The target was the gliding motility-associated lipoprotein GldH from Morganellaceae, possibly a single domain of it.

Target sequence: MNNERIAFIHPYNPDSDEQPLLVFECEELPFIVDFHFKVFMINLKHDEPYYIQSQLFRVTDSNQTEVCDKKGFWMKTEDTQGKPDDIAASIRLSFLKSMFSYEGTYFVRTGILVNNEEIDGNEAYFKVSLVNE

Starting nanobody (VHH), numbered sequentially along the chain: QVKLQESGGGLVQPGGSLRLSCASSVPDFSKYNFGWYRQAPGKQRELVAGITNGGSALYADSVKGRFTISRDDAKNTVFLQMNSLTTEDTAVYYCNAVRLEGDRFHHYWGQGTQVTVSS

Co-folded model of the target and the binder:
């Protein structure tokens, strides 16, 4: 039984206080930036190898479109609190050179994999809005 | 306050090369993402190449393998090396700087430099 959970995910600005962002305003489309987000996890096991993979999507009328290629990496956590099955962790991830070409609704999805099987996943939705002043 | 100044445009024969420069006075140059855009007469402005503050570059399909974007953070300058030029590359080329401040991407534009490819 797997109790590991992605508790939540949110985009953030790496040059500020890292609070969650819901709507990114922009003055022009398209543009290229590095997109940053944090992933918060609970109930991780001491020394368990997890494969973490994420992907960024744009929501379309009846489907979703990949914004960039899926990305993944291996991680382990170490118990420092005497609770080897109850580790909380947060990680900072980014998609380099993300091209935003449309205003609309987007989401980033992250999954936790053990033995090549996704044991939990979660998403964070956000907006890109073209604004004029 | 923020000033972007393009240079290096001009007239060149097909197959030739040009190198565009964008001198910038943005504060904290290393925090900005930069792009080269172009606009031909009667056409919409299009992104040609971009380089993020992390140094990753992306190119439009029409220029891949021919154009190279780069940045020199010590000189506050962005470059576009354009090789194997064709008449379809004729346009005004604009430098653009973008930075996320809070929850808003602020964009700054140069005045543009004309590139004309003709025989």
């Amino acid at each position: 039984m797997n109790n590991e959970r992605i508790a939540f995910i949110h985009p953030y600005n790496p040059d500020s206080d890292e609070q969650p962002l819901l709507v990114f305003e922009c003055e022009e489309l398209p543009f290229i930036v590095d997109f940053h987000f944090k992933v918060f996890m609970i109930n991780l096991k001491h020394d368990e190898p997890y494969y973490i993979q994420s992907q960024l999507f744009r929501v379309t009328d009846s489907n979703q479109t990949e914004v960039c290629d899926k990305k993944g990496f291996w991680m382990k956590t170490e118990d420092t609190q005497g609770k080897p099955d109850d580790i909380a962790a947060s990680i900072r991830l980014s998609f380099l050179k993300s091209m935003f070409s449309y205003e609309g609704t987007y989401f980033v999805r992250t999954g936790i994999l053990v033995n090549n099987e996704e044991i939990d996943g979660n998403e964070a939705y956000f907006k890109v809005s073209l604004v004029n002043e | 306050q923020v000033k972007l100044q393009e240079s290096g445009g001009g007239l060149v024969q097909p197959g030739g090369s040009l190198r565009l420069s964008c001198a910038s006075s943005v504060p904290d140059f290393s925090k900005y993402n930069f792009g080269w855009y172009r606009q031909a007469p009667g056409k919409q402005r299009e992104l040609v190449a971009g380089i993020t503050n992390g140094g990753s570059a992306l190119y439009a399909d029409s220029v891949k393998g021919r154009f190279t974007i780069s940045r020199d953070d010590a000189k506050n300058t962005v470059f576009l090396q354009m090789n194997s030029l064709t008449t379809e590359d004729t346009a005004v080329y604009y430098c653009n700087a973008v930075r996320l401040e809070g929850d808003r991407f602020h964009h700054y534009w140069g005045q543009g430099t004309q590139v004309t490819v003709s025989s």

All structures and binding outcomes here were predicted by computation, and none was measured.

The first step, S56A in the binder's CDR2, was predicted to strengthen binding. Serine had rested against target Lys97, whereas alanine touched both Leu96 and Lys97. Nearby, binder Thr52 traded its hydrogen bond to target Asp34 for one to the Leu96 backbone, so the gain may have reflected a resettling of the loop. This variant became the incumbent.

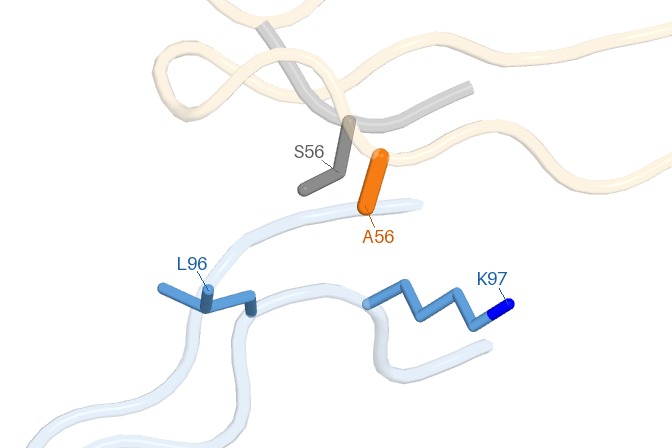
S56A beside target Leu96 and Lys97, with the old side chain in gray, the new one in orange and target residues in blue. Here and below, any dashes link polar atoms that lie close in one sampled model; the discussion ignores those that don't recur across predictions.

With L100I and F105S together in CDR3, predicted binding was far weaker. Binder Leu100 had lain against target Asn13 and Phe24, and binder Phe105 against Phe24, Cys26, Phe31 and Val33. The variant could not be placed reliably on the target and was dropped. Replacing a ring with a small polar group on such a hydrophobic patch was plausibly costly, but this step could not separate the substitutions.

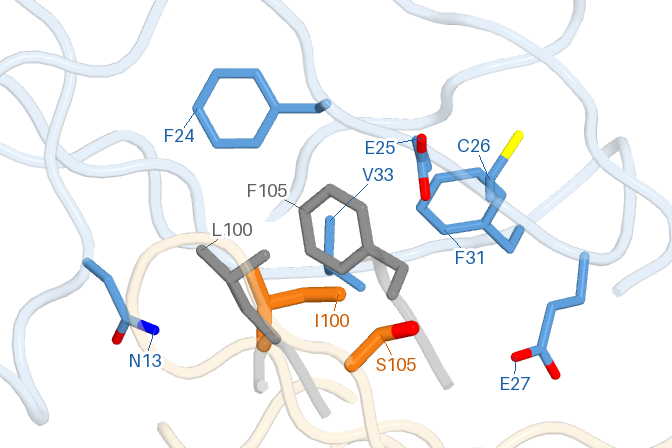
L100I and F105S laid onto the incumbent's pose, near target Asn13, Phe24, Cys26, Phe31 and Val33.

F105Y improved predicted binding and was carried forward. Tyrosine kept the ring's contacts with the same hydrophobic patch, along with the backbone-to-backbone hydrogen bond to target Glu25. The added hydroxyl had no evident partner, so the contacts did not explain the gain.

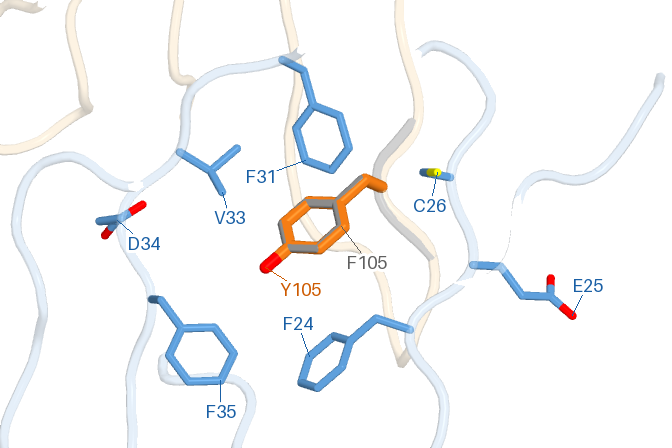
F105Y among target Phe24, Glu25, Cys26, Phe31 and Val33.

The modelled interaction got weaker with R99K in CDR3. Arginine had formed a salt bridge with target Asp15, which lysine only grazed, and binder Ala57 lost its backbone hydrogen bond to target Lys97. Although the charge was conserved, lysine probably lacked the reach of arginine's broad guanidinium group. Arg99 stayed.

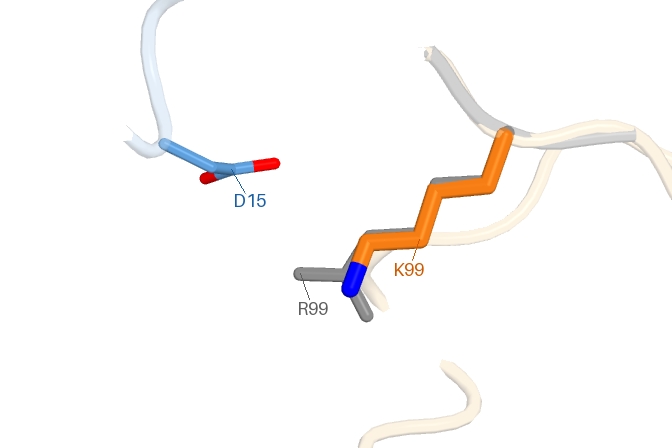
R99K next to target Asp15.

A57V in CDR2 reduced predicted binding. The alanine's backbone hydrogen bond to target Lys97 disappeared, leaving valine in marginal contact, and binder Asn33 lost a hydrogen bond to target Asp34. Binder Thr52 also exchanged contact with target Lys97 for Ile32. The β-branched side chain may have displaced the loop, and it was not kept.

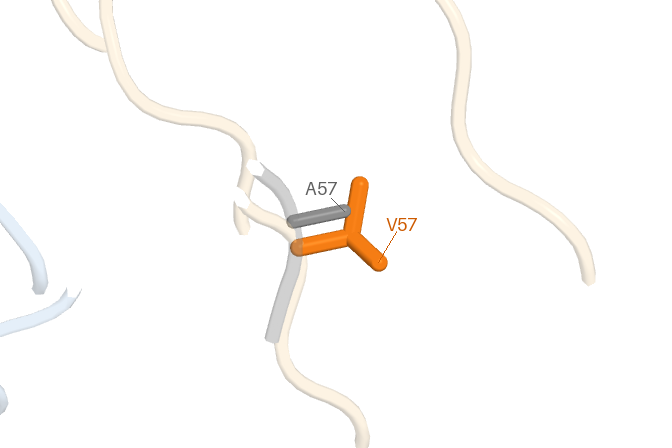
A57V, with no target residue close enough to be drawn.

Predicted binding fell sharply with L100T, and the incumbent stood. Leucine had contacted target Asn13 and Phe24 while its backbone hydrogen-bonded to Asn13, but the threonine variant gave no dependable model of the complex. A shorter, polar, β-branched residue presumably covered the Phe24 ring poorly.

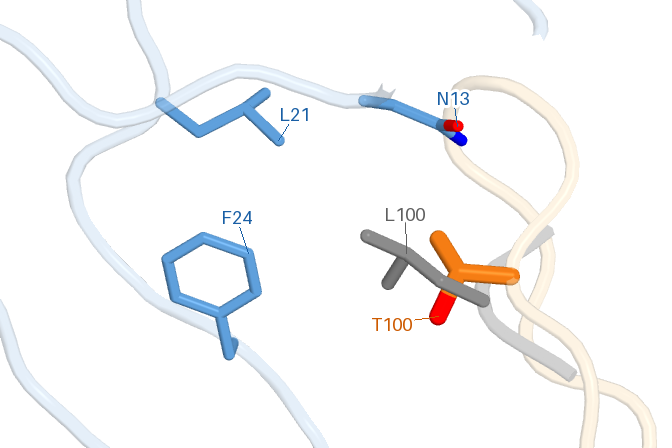
L100T laid onto the incumbent's pose, near target Asn13, Leu21 and Phe24.

A56D left predicted binding essentially unchanged. Aspartate touched target Lys97 without forming a salt bridge and gave up alanine's contact with Leu96. The backbone hydrogen bond from binder Ala57 to Lys97 also went, as did a salt bridge between binder Arg104 and target Glu27. The contacts did not show why these losses mattered so little. Alanine was retained.

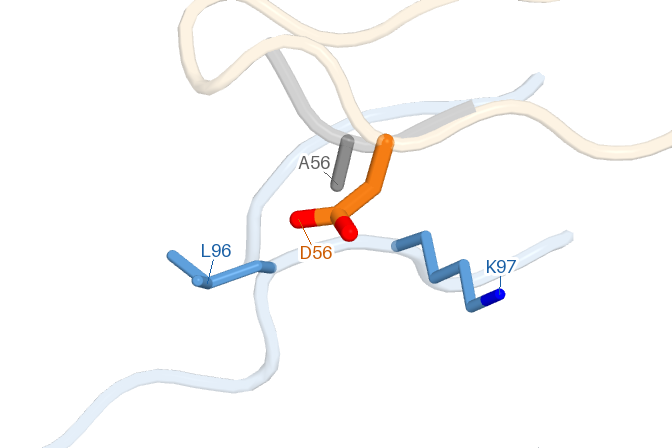
A56D beside target Leu96 and Lys97.

Combining N53S in CDR2 with G102P in CDR3 was predicted to weaken binding greatly. Binder Asn53 had hydrogen-bonded to target Asp34, and the backbone of binder Gly102 to target Asn13. The variant's placement was uncertain. Serine is shorter than asparagine, and proline restricts the backbone and lacks an amide hydrogen, so either could have been responsible. Neither was adopted.

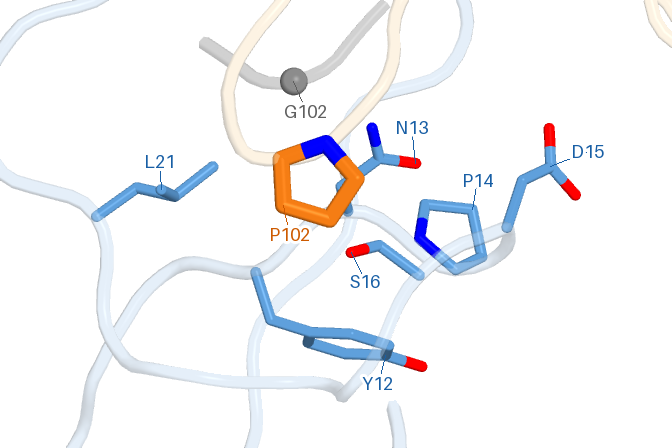
G102P, from the double variant laid onto the incumbent's pose, near target Tyr12, Asn13, Pro14 and Asp15.

Y105A made predicted binding much weaker and was discarded. It removed the ring that had covered target Phe24, Cys26, Phe31 and Val33, and no trustworthy binding arrangement emerged. Alongside the earlier serine variant, this suggested that the patch needed a large side chain such as phenylalanine or tyrosine.

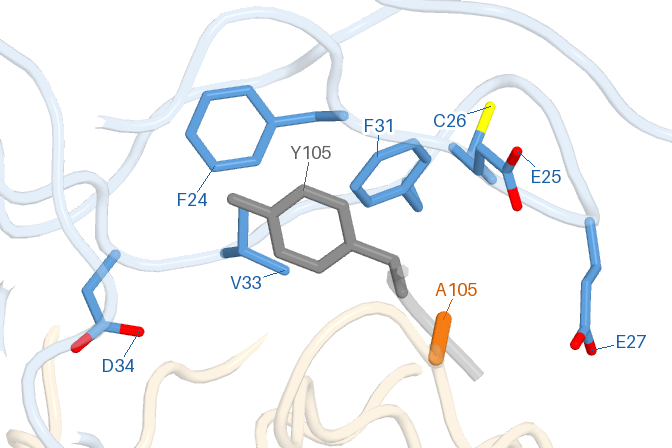
Y105A laid onto the incumbent's pose, facing target Phe24, Cys26, Phe31 and Val33.

With L58G in CDR2, the modelled interaction got stronger. Leucine had touched target Ile32, Lys97 and Met99, while glycine only brushed the first two. The loop's hydrogen bonds rearranged: binder Thr52 and the Gly54 backbone now engaged target Asp34 in place of binder Asn33 and Asn53. Thr52 also gained contact with target Ile32 and released the Leu96 backbone. Removing bulk may have let CDR2 sit more favorably, and this variant became the incumbent.

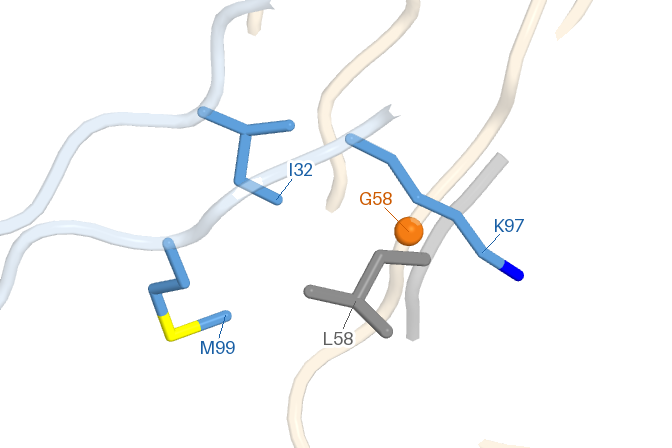
L58G opposite target Ile32, Lys97 and Met99.

L100I, this time alone, reduced predicted binding and was set aside. Isoleucine still touched target Asn13 and Phe24, but the backbone hydrogen bond to Asn13 was gone. Like threonine, it branches close to the backbone, which may have disturbed the loop there. The milder loss hinted that F105S had contributed to the earlier double variant's large drop, although the incumbent had since changed.

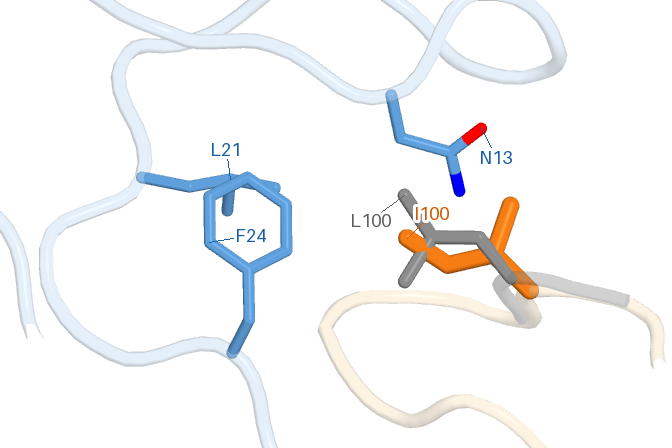
L100I near target Asn13, Leu21 and Phe24.

Predicted binding was about the same after N33E in CDR1. Glutamate preserved the contact with target Val33 and added a hydrogen bond to the backbone of target Asp34, but it also brought a negative charge close to that aspartate. The two effects may have cancelled, and the binder kept Asn33.

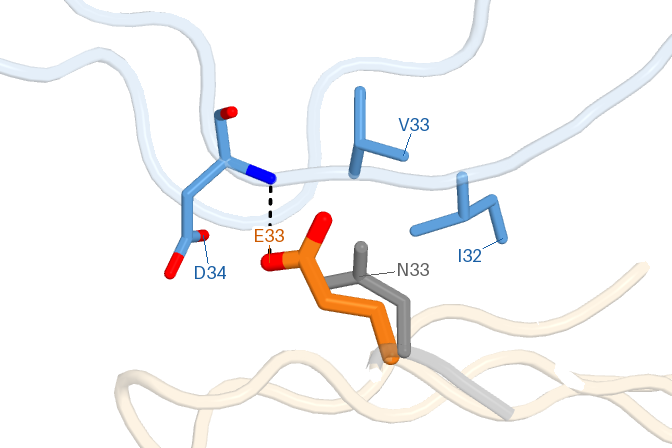
N33E beside target Ile32, Val33 and Asp34.

D103N and H107F together in CDR3 were predicted to strengthen binding. Asparagine removed a negative charge near target Glu25, kept the backbone pairing with it and added a hydrogen bond to the backbone of target Val23. Phenylalanine retained histidine's contacts with target Glu27, Glu28 and Phe31, including the backbone hydrogen bond to Glu27, and also reached Cys26. Binder Arg104 gained a salt bridge to target Glu133. Less repulsion and better nonpolar contact were both plausible causes, but neither substitution was tested alone. Both entered the incumbent.

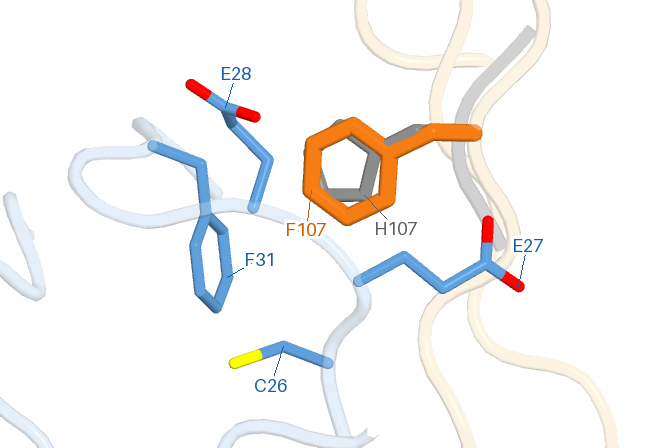
H107F, from the double variant, among target Cys26, Glu27, Glu28 and Phe31.

F107W greatly weakened the modelled interaction. Tryptophan touched the same target residues as phenylalanine but lost the backbone hydrogen bond to Glu27. Binder His106 also lost its hydrogen bond to Glu27, and binder Tyr105 its contact with target Cys26. The double ring was probably too large to fit without shifting its neighbors, and Phe107 remained.

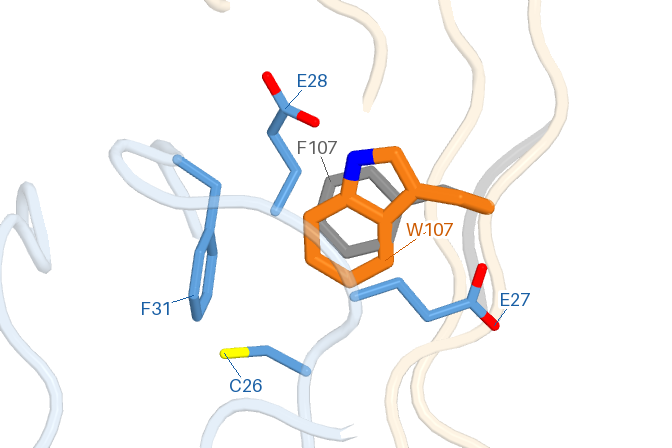
F107W against target Cys26, Glu27, Glu28 and Phe31.

After G58M, predicted binding was far weaker, so glycine stayed. Methionine filled the space against target Ile32, Lys97 and Met99, much as leucine had, and binder Lys31 and Arg99 gained interactions with target Asp15. These added contacts did not account for the loss, though it agreed with the earlier sign that bulk at binder position 58 was unfavorable.

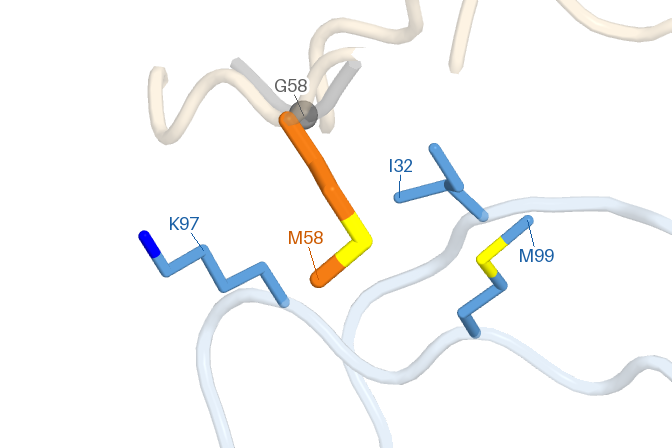
G58M opposite target Ile32, Lys97 and Met99.

The best design carried S56A, L58G, D103N, F105Y and H107F. Its predicted binding was far stronger than that of the starting nanobody, and its interface was modelled with confidence.

Final sequence: QVKLQESGGGLVQPGGSLRLSCASSVPDFSKYNFGWYRQAPGKQRELVAGITNGGAAGYADSVKGRFTISRDDAKNTVFLQMNSLTTEDTAVYYCNAVRLEGNRYHFYWGQGTQVTVSS

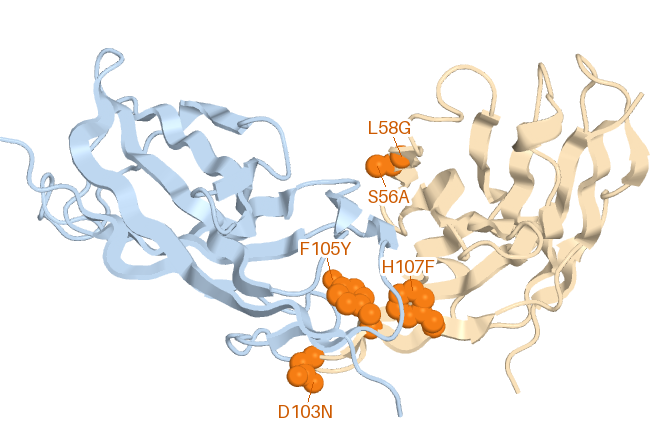
The final complex, with the target in pale blue, the binder in pale orange and side chains that differ from the start as orange spheres.

Overall, the predictions favored an interface centered on CDR3. An aromatic ring at binder position 105, best as tyrosine, covered target Phe24, Cys26, Phe31 and Val33, while leucine at 100 lay against Asn13 and Phe24. Neutral Asn103 and single-ring Phe107 were favored as a pair, and their backbones hydrogen-bonded to target Glu25 and Glu27. Around this core, binder Lys31, Arg45 and Arg104 met the target's acidic residues, framework Tyr37, Leu47 and Trp109 added contact, and arginine was preferred to lysine at 99. In CDR2, the predictions favored small residues at 56 to 58, with Thr52 and Gly54 engaging target Asp34. They argued against a small side chain at binder position 105, β-branching at 57 or 100, tryptophan at 107 and bulk at 58, even where a larger residue touched more of the target.